Nanobody design against a DUF448 domain-containing protein from Helicobacter saguini

Target sequence: MRTCIACRKKELQKSLIRLKIEKKIRLYNGFGRSFYLCKECLNSDNSLKSLKKIAKSNDVSEQLKEIREICQQL

Starting nanobody (VHH): QVQLVESGGGLVQAGGSLRLSCAASGFTSDYDIIWWYRQAPGKEREWVAAISNNGNKTWYADSVKGRFTISRDNAKNTVYLQMNSLKPEDTAVYYCNVLKRRHGYHYDYYWGQGTQVTVSA

Modelled complex:
């Protein structure tokens, strides 16, 4: 069980998207610190405040669009 | 076993070109995305480019857009990174990385050993 960083719900790890910070928000790649985001929060503006704090960036909305596109290919 | 082998690195003058290869074996999942990363001395590993399994989608870091092109040859199970207009800042060890889906959003992560690219002024 892991916690979504935005809504704080606990869900099975397989139901959560695993992410990391590498200058931008990226899909986890097997190394380093990571965090989890549920599908609903990935697609919602409600996650922006939490993610702006973590990424220390104001362009998080654009970064999430890229992540959504990549997830559609997986 | 999944294996990833990078090749094609070397020494090149600024403005030059190199083509990197990532040969992959042992993949059987529905979707695999192959990523290029790089790591300069004393710096964190950073993402460079990615290509979808079917080759229809590509993504690039801002620092390489317009200069680098990722492509794939499914018959050889190989992904390429064509690097043009190289700069000294592109000097790094280049790695390929694969996310292999297990189920849901659970992935296994695989990395190659890397290939050195050195760009001289």
């Amino acid at each position: 069980m892991r916690t979504c960083i935005a809504c704080r719900k606990k869900e099975l790890q397989k139901s959560l998207i695993r992410l990391k910070i590498e200058k931008k928000i990226r899909l986890y790649n097997g190394f380093g610190r990571s965090f989890y985001l549920c599908k609903e929060c990935l697609n919602s503006d409600n996650s922006l405040k939490s993610l702006k704090k973590i990424a220390k960036s104001n362009d998080v909305s654009e970064q999430l669009k890229e992540i959504r596109e990549i997830c559609q290919q997986l | 076993q999944v294996q990833l082998v990078e090749s094609g690195g070397g020494l090149v003058q600024a403005g030059g070109s190199l083509r990197l290869s990532c040969a992959a074996s042992g993949f059987t999942s529905d979707y695999d995305i192959i990523w290029w990363y790089r790591q300069a001395p004393g710096k964190e590993r950073e993402w460079v480019a990615a290509i979808s399994n079917n080759g229809n989608k590509t993504w690039y870091a801002d620092s390489v857009k317009g200069r680098f092109t990722i492509s794939r040859d499914n018959a050889k199970n190989t992904v390429y990174l064509q690097m043009n207009s190289l700069k000294p800042e592109d000097t790094a060890v280049y790695y390929c990385n694969v996310l292999k889906r297990r189920h849901g959003y659970h992935y296994d992560y695989y990395w190659g050993q890397g290939t050195q690219v050195t760009v001289s002024a």

The site on the target included a helical face carrying Glu66, Glu69, Ile70 and Gln73, followed by the terminal Leu74. It also took in Arg26 and Leu27 on a strand, the loop from Tyr28 to Phe31, and the stretch from Gln13 to Arg18, with Lys39 nearby. The starting nanobody met the helical face mainly with CDR1 and CDR2, reached the Lys14 region with CDR3, and covered the loop with CDR3 and framework residues.

Residues are numbered sequentially along each chain, not by an antibody scheme. All structures and binding effects described here were predicted by computation, and none was measured. Every mutation was made in the nanobody, on the running best at the time.

1. Tyr105→Leu in CDR3 left computed binding about level, and the starting design remained the running best. Both residues made a backbone-to-backbone hydrogen bond with target Lys14 and packed against Leu16 and Ile17. Leucine gave up the ring's packing on Lys14 and Ser15 but reached Lys39, while nanobody Leu99 lost contact with target Leu27. The gains and losses may have offset each other.

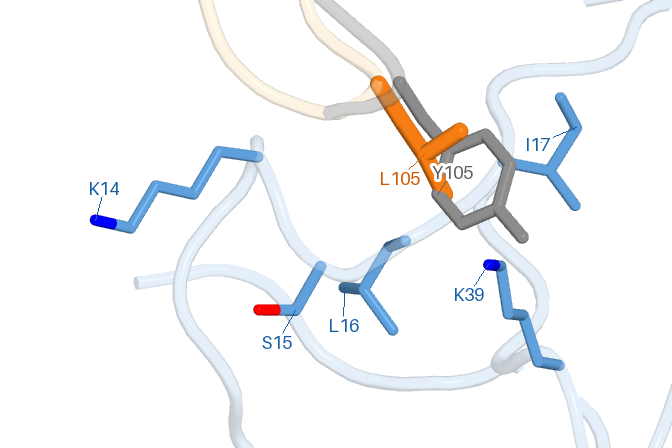
Tyr105→Leu beside target Lys14, Ser15, Leu16, Ile17 and Lys39, with the old side chain in gray, the new one in orange and target residues in blue. Throughout, dashed lines are the polar contacts of just the one model drawn; the text follows the consensus of the predictions, so the two can differ.

2. Lys57→Asn in CDR2 and Tyr109→Val in CDR3 together ranked lower and were dropped. Lys57 had formed a salt bridge with target Glu69 and leaned on Gln73, while Tyr109 had covered Tyr28, Asn29 and Gly30. Asparagine lacks the charge and valine the broad ring, so either could have mattered. The candidate could not be placed reliably, leaving its new contacts unknown.

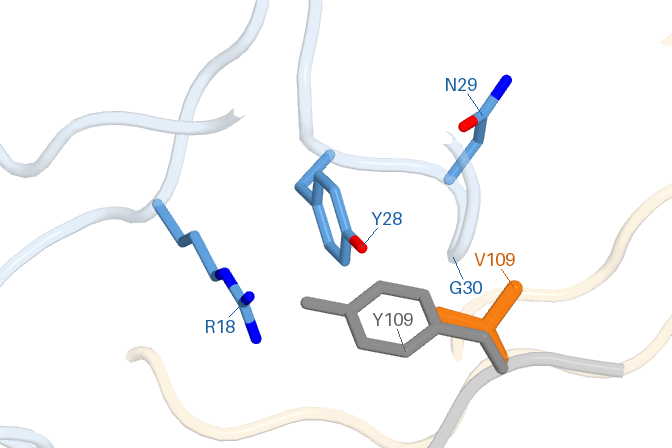
Tyr109→Val with target Arg18, Tyr28, Asn29 and Gly30.

3. With Tyr107→Trp in CDR3, computed binding went down, so tyrosine stayed. Both rings rested on target Leu74, and the contacts did not explain the drop. The larger indole may have fitted less comfortably without reaching any new partner.

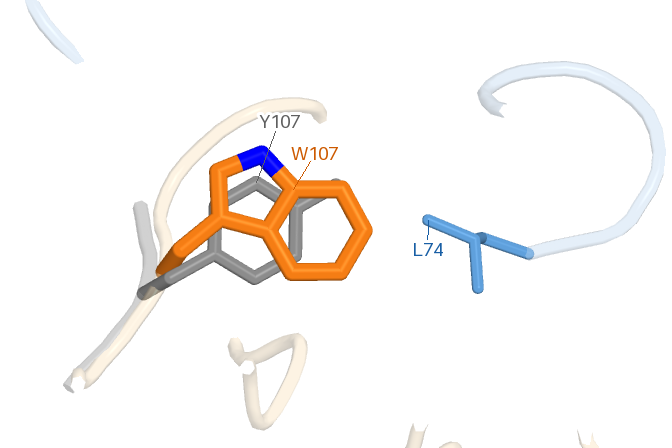
Tyr107→Trp next to target Leu74.

4. The CDR3 pair Leu99→Pro and Tyr107→Asp was predicted to be severely damaging and was discarded. The original side chains had made nonpolar contacts with target Leu27 and Leu74, respectively. Proline restricts the backbone and removes a hydrogen-bond donor, and aspartate is a poor partner for leucine. Either was a plausible cause, but no dependable structure of the complex emerged.

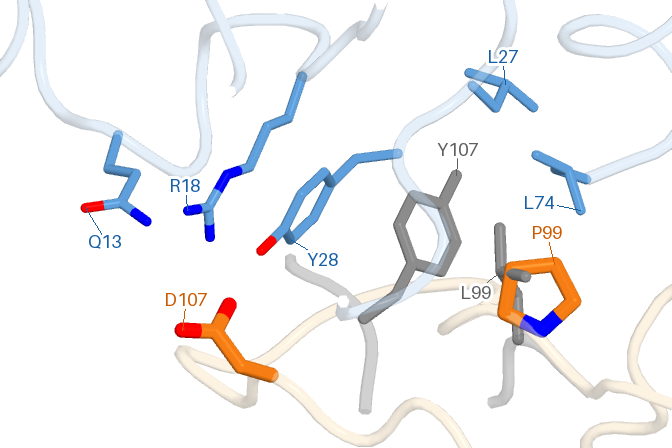
Leu99→Pro and Tyr107→Asp, laid onto the earlier design's pose, with target Gln13, Arg18, Leu27, Tyr28 and Leu74.

5. Trp35→Tyr in CDR1, combined with Lys57→Leu, was predicted to be tolerated, though it did not displace the running best. Tyrosine only grazed target Leu27 and Ile70, where tryptophan had packed. Leu57 still met Gln73 but could not form the Glu69 salt bridge, and nanobody Trp59 lost its Gln73 contact. The salt bridge therefore seemed dispensable here, which shifted suspicion for candidate 2 toward position 109.

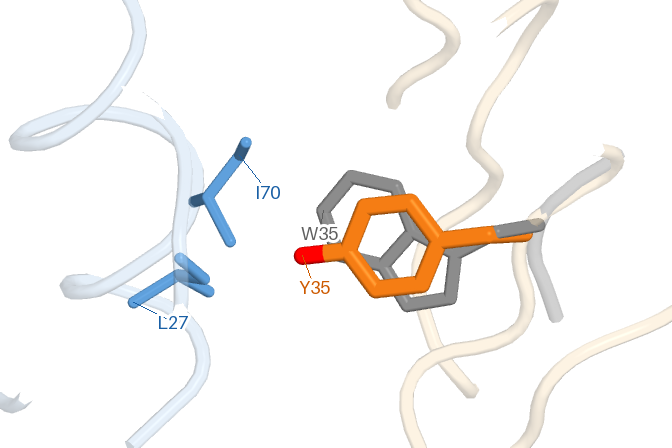
Trp35→Tyr beside target Leu27 and Ile70.

6. His103→Arg in CDR3 ranked about the same and was not kept. Arginine packed against target Lys14 as histidine had, but brought a positive charge close to the lysine's own. Any repulsion was apparently mild, perhaps because both long side chains could turn their tips toward water.

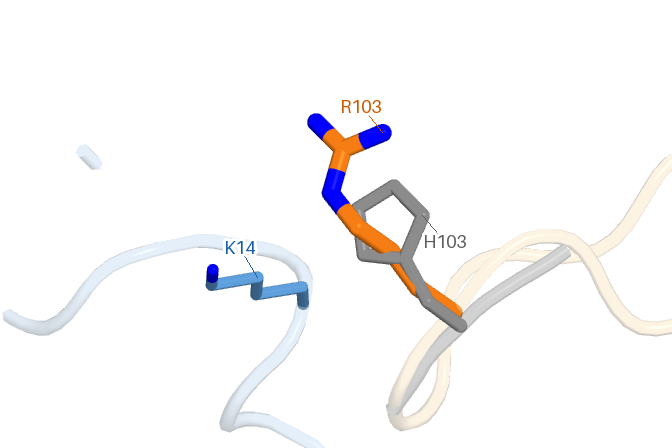
His103→Arg next to target Lys14.

7. A candidate carrying Tyr105→His and Tyr109→Leu was far less likely to bind, by the model, and was set aside. The tyrosines had covered the target's Lys14 to Ile17 stretch and its Tyr28 to Gly30 loop. The modelled placement was too uncertain to show what their replacements did. Both candidates lacking Tyr109 had now fallen, suggesting that its flat ring mattered, although each carried a second mutation.

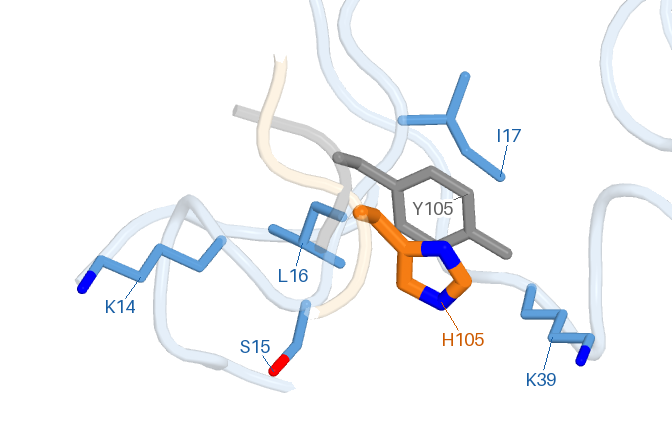
Tyr105→His with target Lys14, Ser15, Leu16, Ile17 and Lys39.

8. Computed binding went up with Leu99→Met and His106→Leu, both in CDR3, and this candidate became the running best. Methionine preserved the packing on target Leu27. His106 had only brushed Gln13 and Lys14, whereas leucine settled against both. Those polar residues have hydrocarbon stems that a nonpolar side chain can cover, a possible source of the gain, but neither mutation was tested alone.

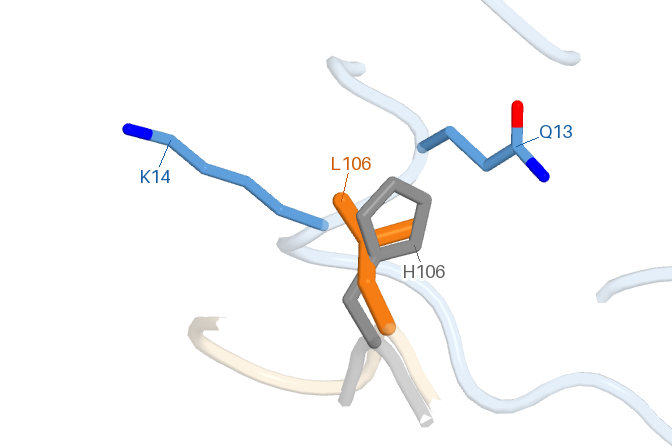
His106→Leu beside target Gln13 and Lys14.

9. Asp32→His in CDR1, paired with Leu106→Gly, ranked lower, and neither was retained. Asp32 had no consistent target contact, and histidine only skimmed Leu74. Glycine lost the packing on target Gln13 and scarcely reached Lys14, from which nanobody His103 also withdrew. Contacts gained elsewhere, from Tyr31 and Met99 to target Leu74 and from Ser52 to Gln73, did not compensate. The missing leucine side chain, or a floppier loop, seemed the likelier cause.

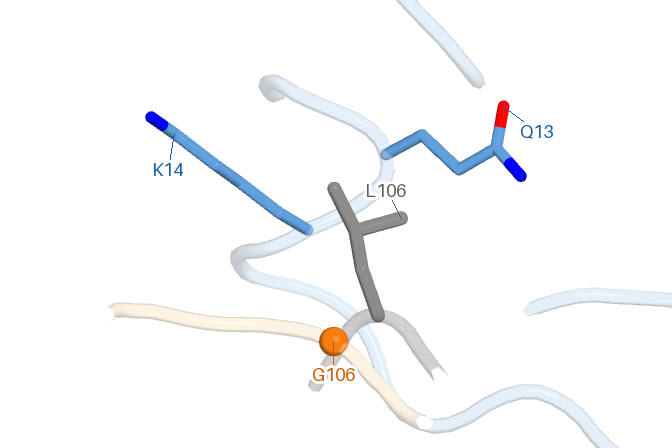
Leu106→Gly beside target Gln13 and Lys14.

10. Ile33→Val in CDR1 and Asn97→Ile in CDR3 made no clear difference to computed binding, so the running best stood. Valine kept isoleucine's contact with target Leu74. Ile97 lost the hydrogen bond that asparagine had made to the Asn29 backbone. Meanwhile, nanobody Trp35 gained packing on target Tyr28 and Asn29, and Tyr37 formed a hydrogen bond with Glu22, which may have balanced the loss.

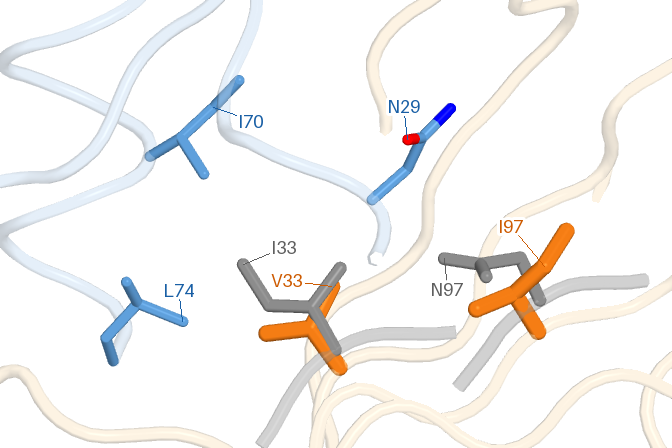
Ile33→Val and Asn97→Ile with target Asn29, Ile70 and Leu74.

11. Asp32→Ala on its own was predicted to be tolerated but was not adopted. Alanine made only glancing contact with target Leu74, where aspartate had made no steady one, and nanobody Ser52 gained packing on Gln73. The aspartate thus appeared to contribute little, consistent with position 106 explaining the drop in candidate 9.

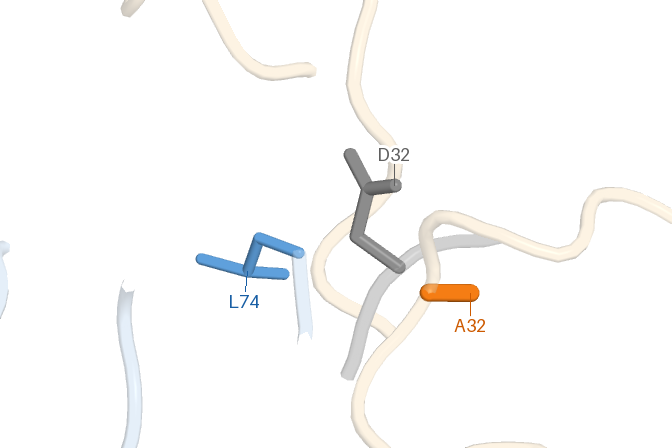
Asp32→Ala near target Leu74.

12. The candidate with Tyr105→Arg and Tyr107→Phe ranked level with the running best, which was retained. Arginine kept the backbone hydrogen bond to target Lys14 and the packing on Leu16 and Ile17, presumably through its stem. It lost the packing on Lys14 and Ser15 and brought like charge near Lys39. Phenylalanine still rested on Leu74, suggesting that the Tyr107 hydroxyl was unnecessary.

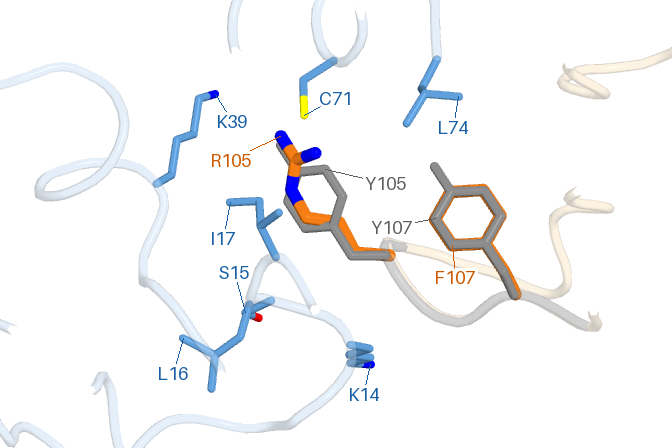
Tyr105→Arg and Tyr107→Phe with target Lys14, Ser15, Leu16, Ile17, Lys39, Cys71 and Leu74.

13. Tyr105→Leu, now alongside Met99 and Leu106, was predicted to be advantageous and gave a new running best. Leucine again held the backbone bond to target Lys14, packed on Leu16 and Ile17, and exchanged Lys14 packing for Lys39. Unlike in candidate 1, it also kept Ser15, and no contact was lost elsewhere. The mutation's value apparently depended on the rest of CDR3, perhaps because Leu106 now covered Lys14.

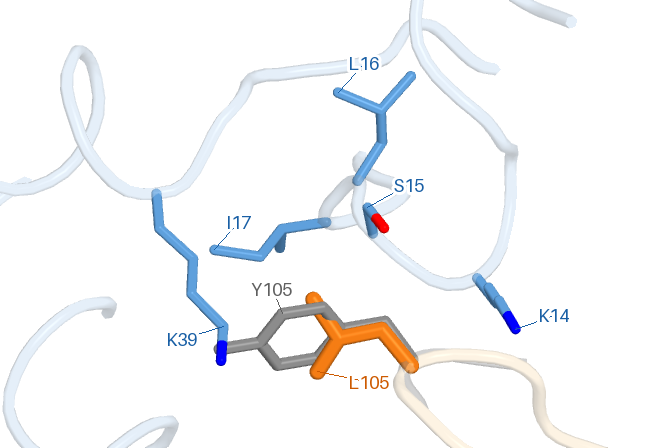
Tyr105→Leu with target Lys14, Ser15, Leu16, Ile17 and Lys39.

14. Met99→Ile lowered computed binding, so methionine remained. Both packed on target Leu27, leaving no explanation in the contacts. Isoleucine branches next to the backbone and may have fitted the base of CDR3 less easily than flexible methionine.

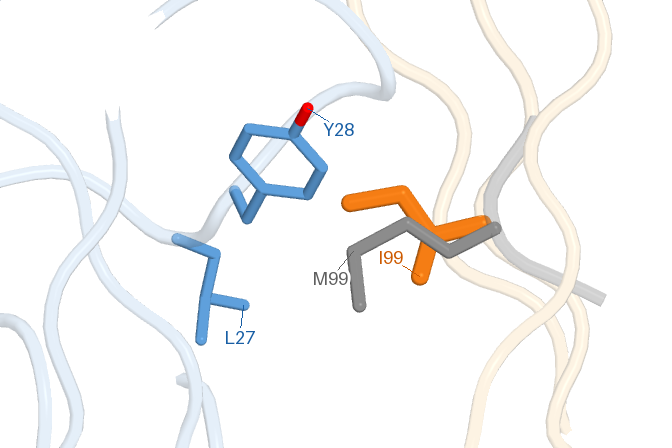
Met99→Ile beside target Leu27 and Tyr28.

15. Ser52→Leu and Trp59→Met in CDR2 made the nanobody more likely to bind, by the model, and both were carried forward. Leucine kept serine's contact with target Gln73 and added Ile70. Methionine gave up tryptophan's Glu69 hydrogen bond and Gln73 contact but packed along Glu66, Glu69 and Ile70. Nanobody Asn53 gained a hydrogen bond to Gln73. Elsewhere, Tyr37 lost its hydrogen bond to target Asn29, Glu46 its salt bridge to Lys23, and Leu105 its packing on Ser15. A closer nonpolar fit around Ile70 may have outweighed these losses, although the two mutations could not be credited separately.

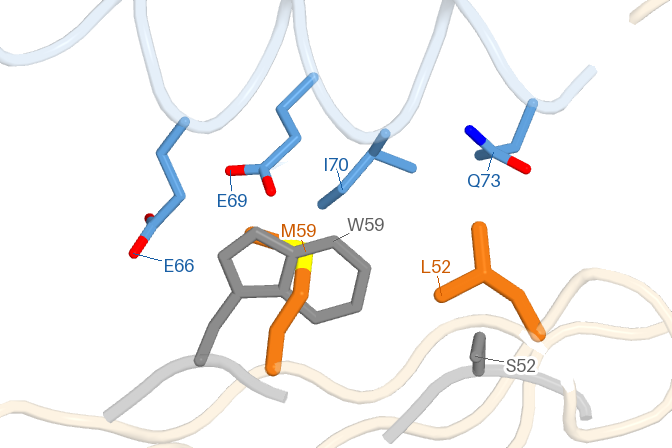
Ser52→Leu and Trp59→Met with target Glu66, Glu69, Ile70 and Gln73.

16. Asn53→Gly in CDR2 with the reversion Leu105→Tyr ranked lower and was not kept. Glycine removed the hydrogen bond to target Gln73. Tyrosine regained packing on Lys14 and Ser15 and lost Lys39, while retaining the backbone bond and the contacts with Leu16, Ile17 and Leu74. Both mutations could have contributed, since one removed a polar contact and the other undid the gain of candidate 13.

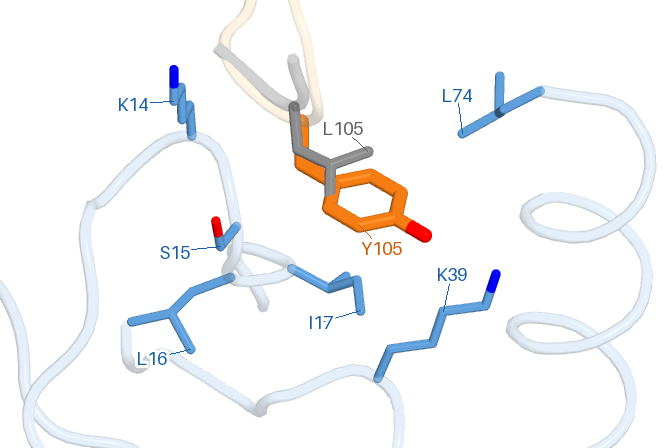
Leu105→Tyr with target Lys14, Ser15, Leu16, Ile17, Lys39 and Leu74.

Candidate 15 was the best overall, carrying Ser52→Leu, Trp59→Met, Leu99→Met, Tyr105→Leu and His106→Leu. It ranked far higher than the starting design in predicted binding, and its modelled interface was of moderate confidence.

Final nanobody: QVQLVESGGGLVQAGGSLRLSCAASGFTSDYDIIWWYRQAPGKEREWVAAILNNGNKTMYADSVKGRFTISRDNAKNTVYLQMNSLKPEDTAVYYCNVMKRRHGLLYDYYWGQGTQVTVSA

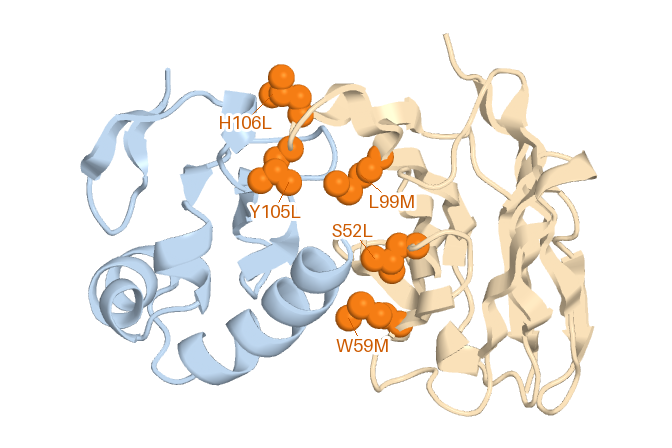
The whole final complex, with the target in pale blue, the nanobody in pale orange and the side chains that differ from the start as orange spheres.

The predictions favored medium-sized nonpolar side chains on two parts of this target. On the helical face, nanobody Leu52 and Met59 joined Trp35 around target Ile70, while Asn53 and Lys57 supplied polar partners for Gln73 and Glu69. Along the target's Gln13 to Ile17 stretch, they favored leucines at nanobody positions 105 and 106 together, with the backbone of 105 bonded to Lys14. Nanobody Tyr109 and Trp111 provided aromatic cover for the Tyr28 to Phe31 loop, and Ile33, Arg101 and Leu105 packed on target Leu74. Methionine was preferred to isoleucine at 99, although it made no steady target contact in the final model.

The clearest things to avoid were tryptophan at 107 and isoleucine at 99, each predicted to be damaging alone. Paired mutations also cautioned against proline at 99, aspartate at 107, histidine at 105, glycine at 53 or 106, and aliphatic replacements for Tyr109. Adding positive charge near target Lys14 or Lys39 brought no computed gain, and the favored candidates instead laid nonpolar side chains against those lysines.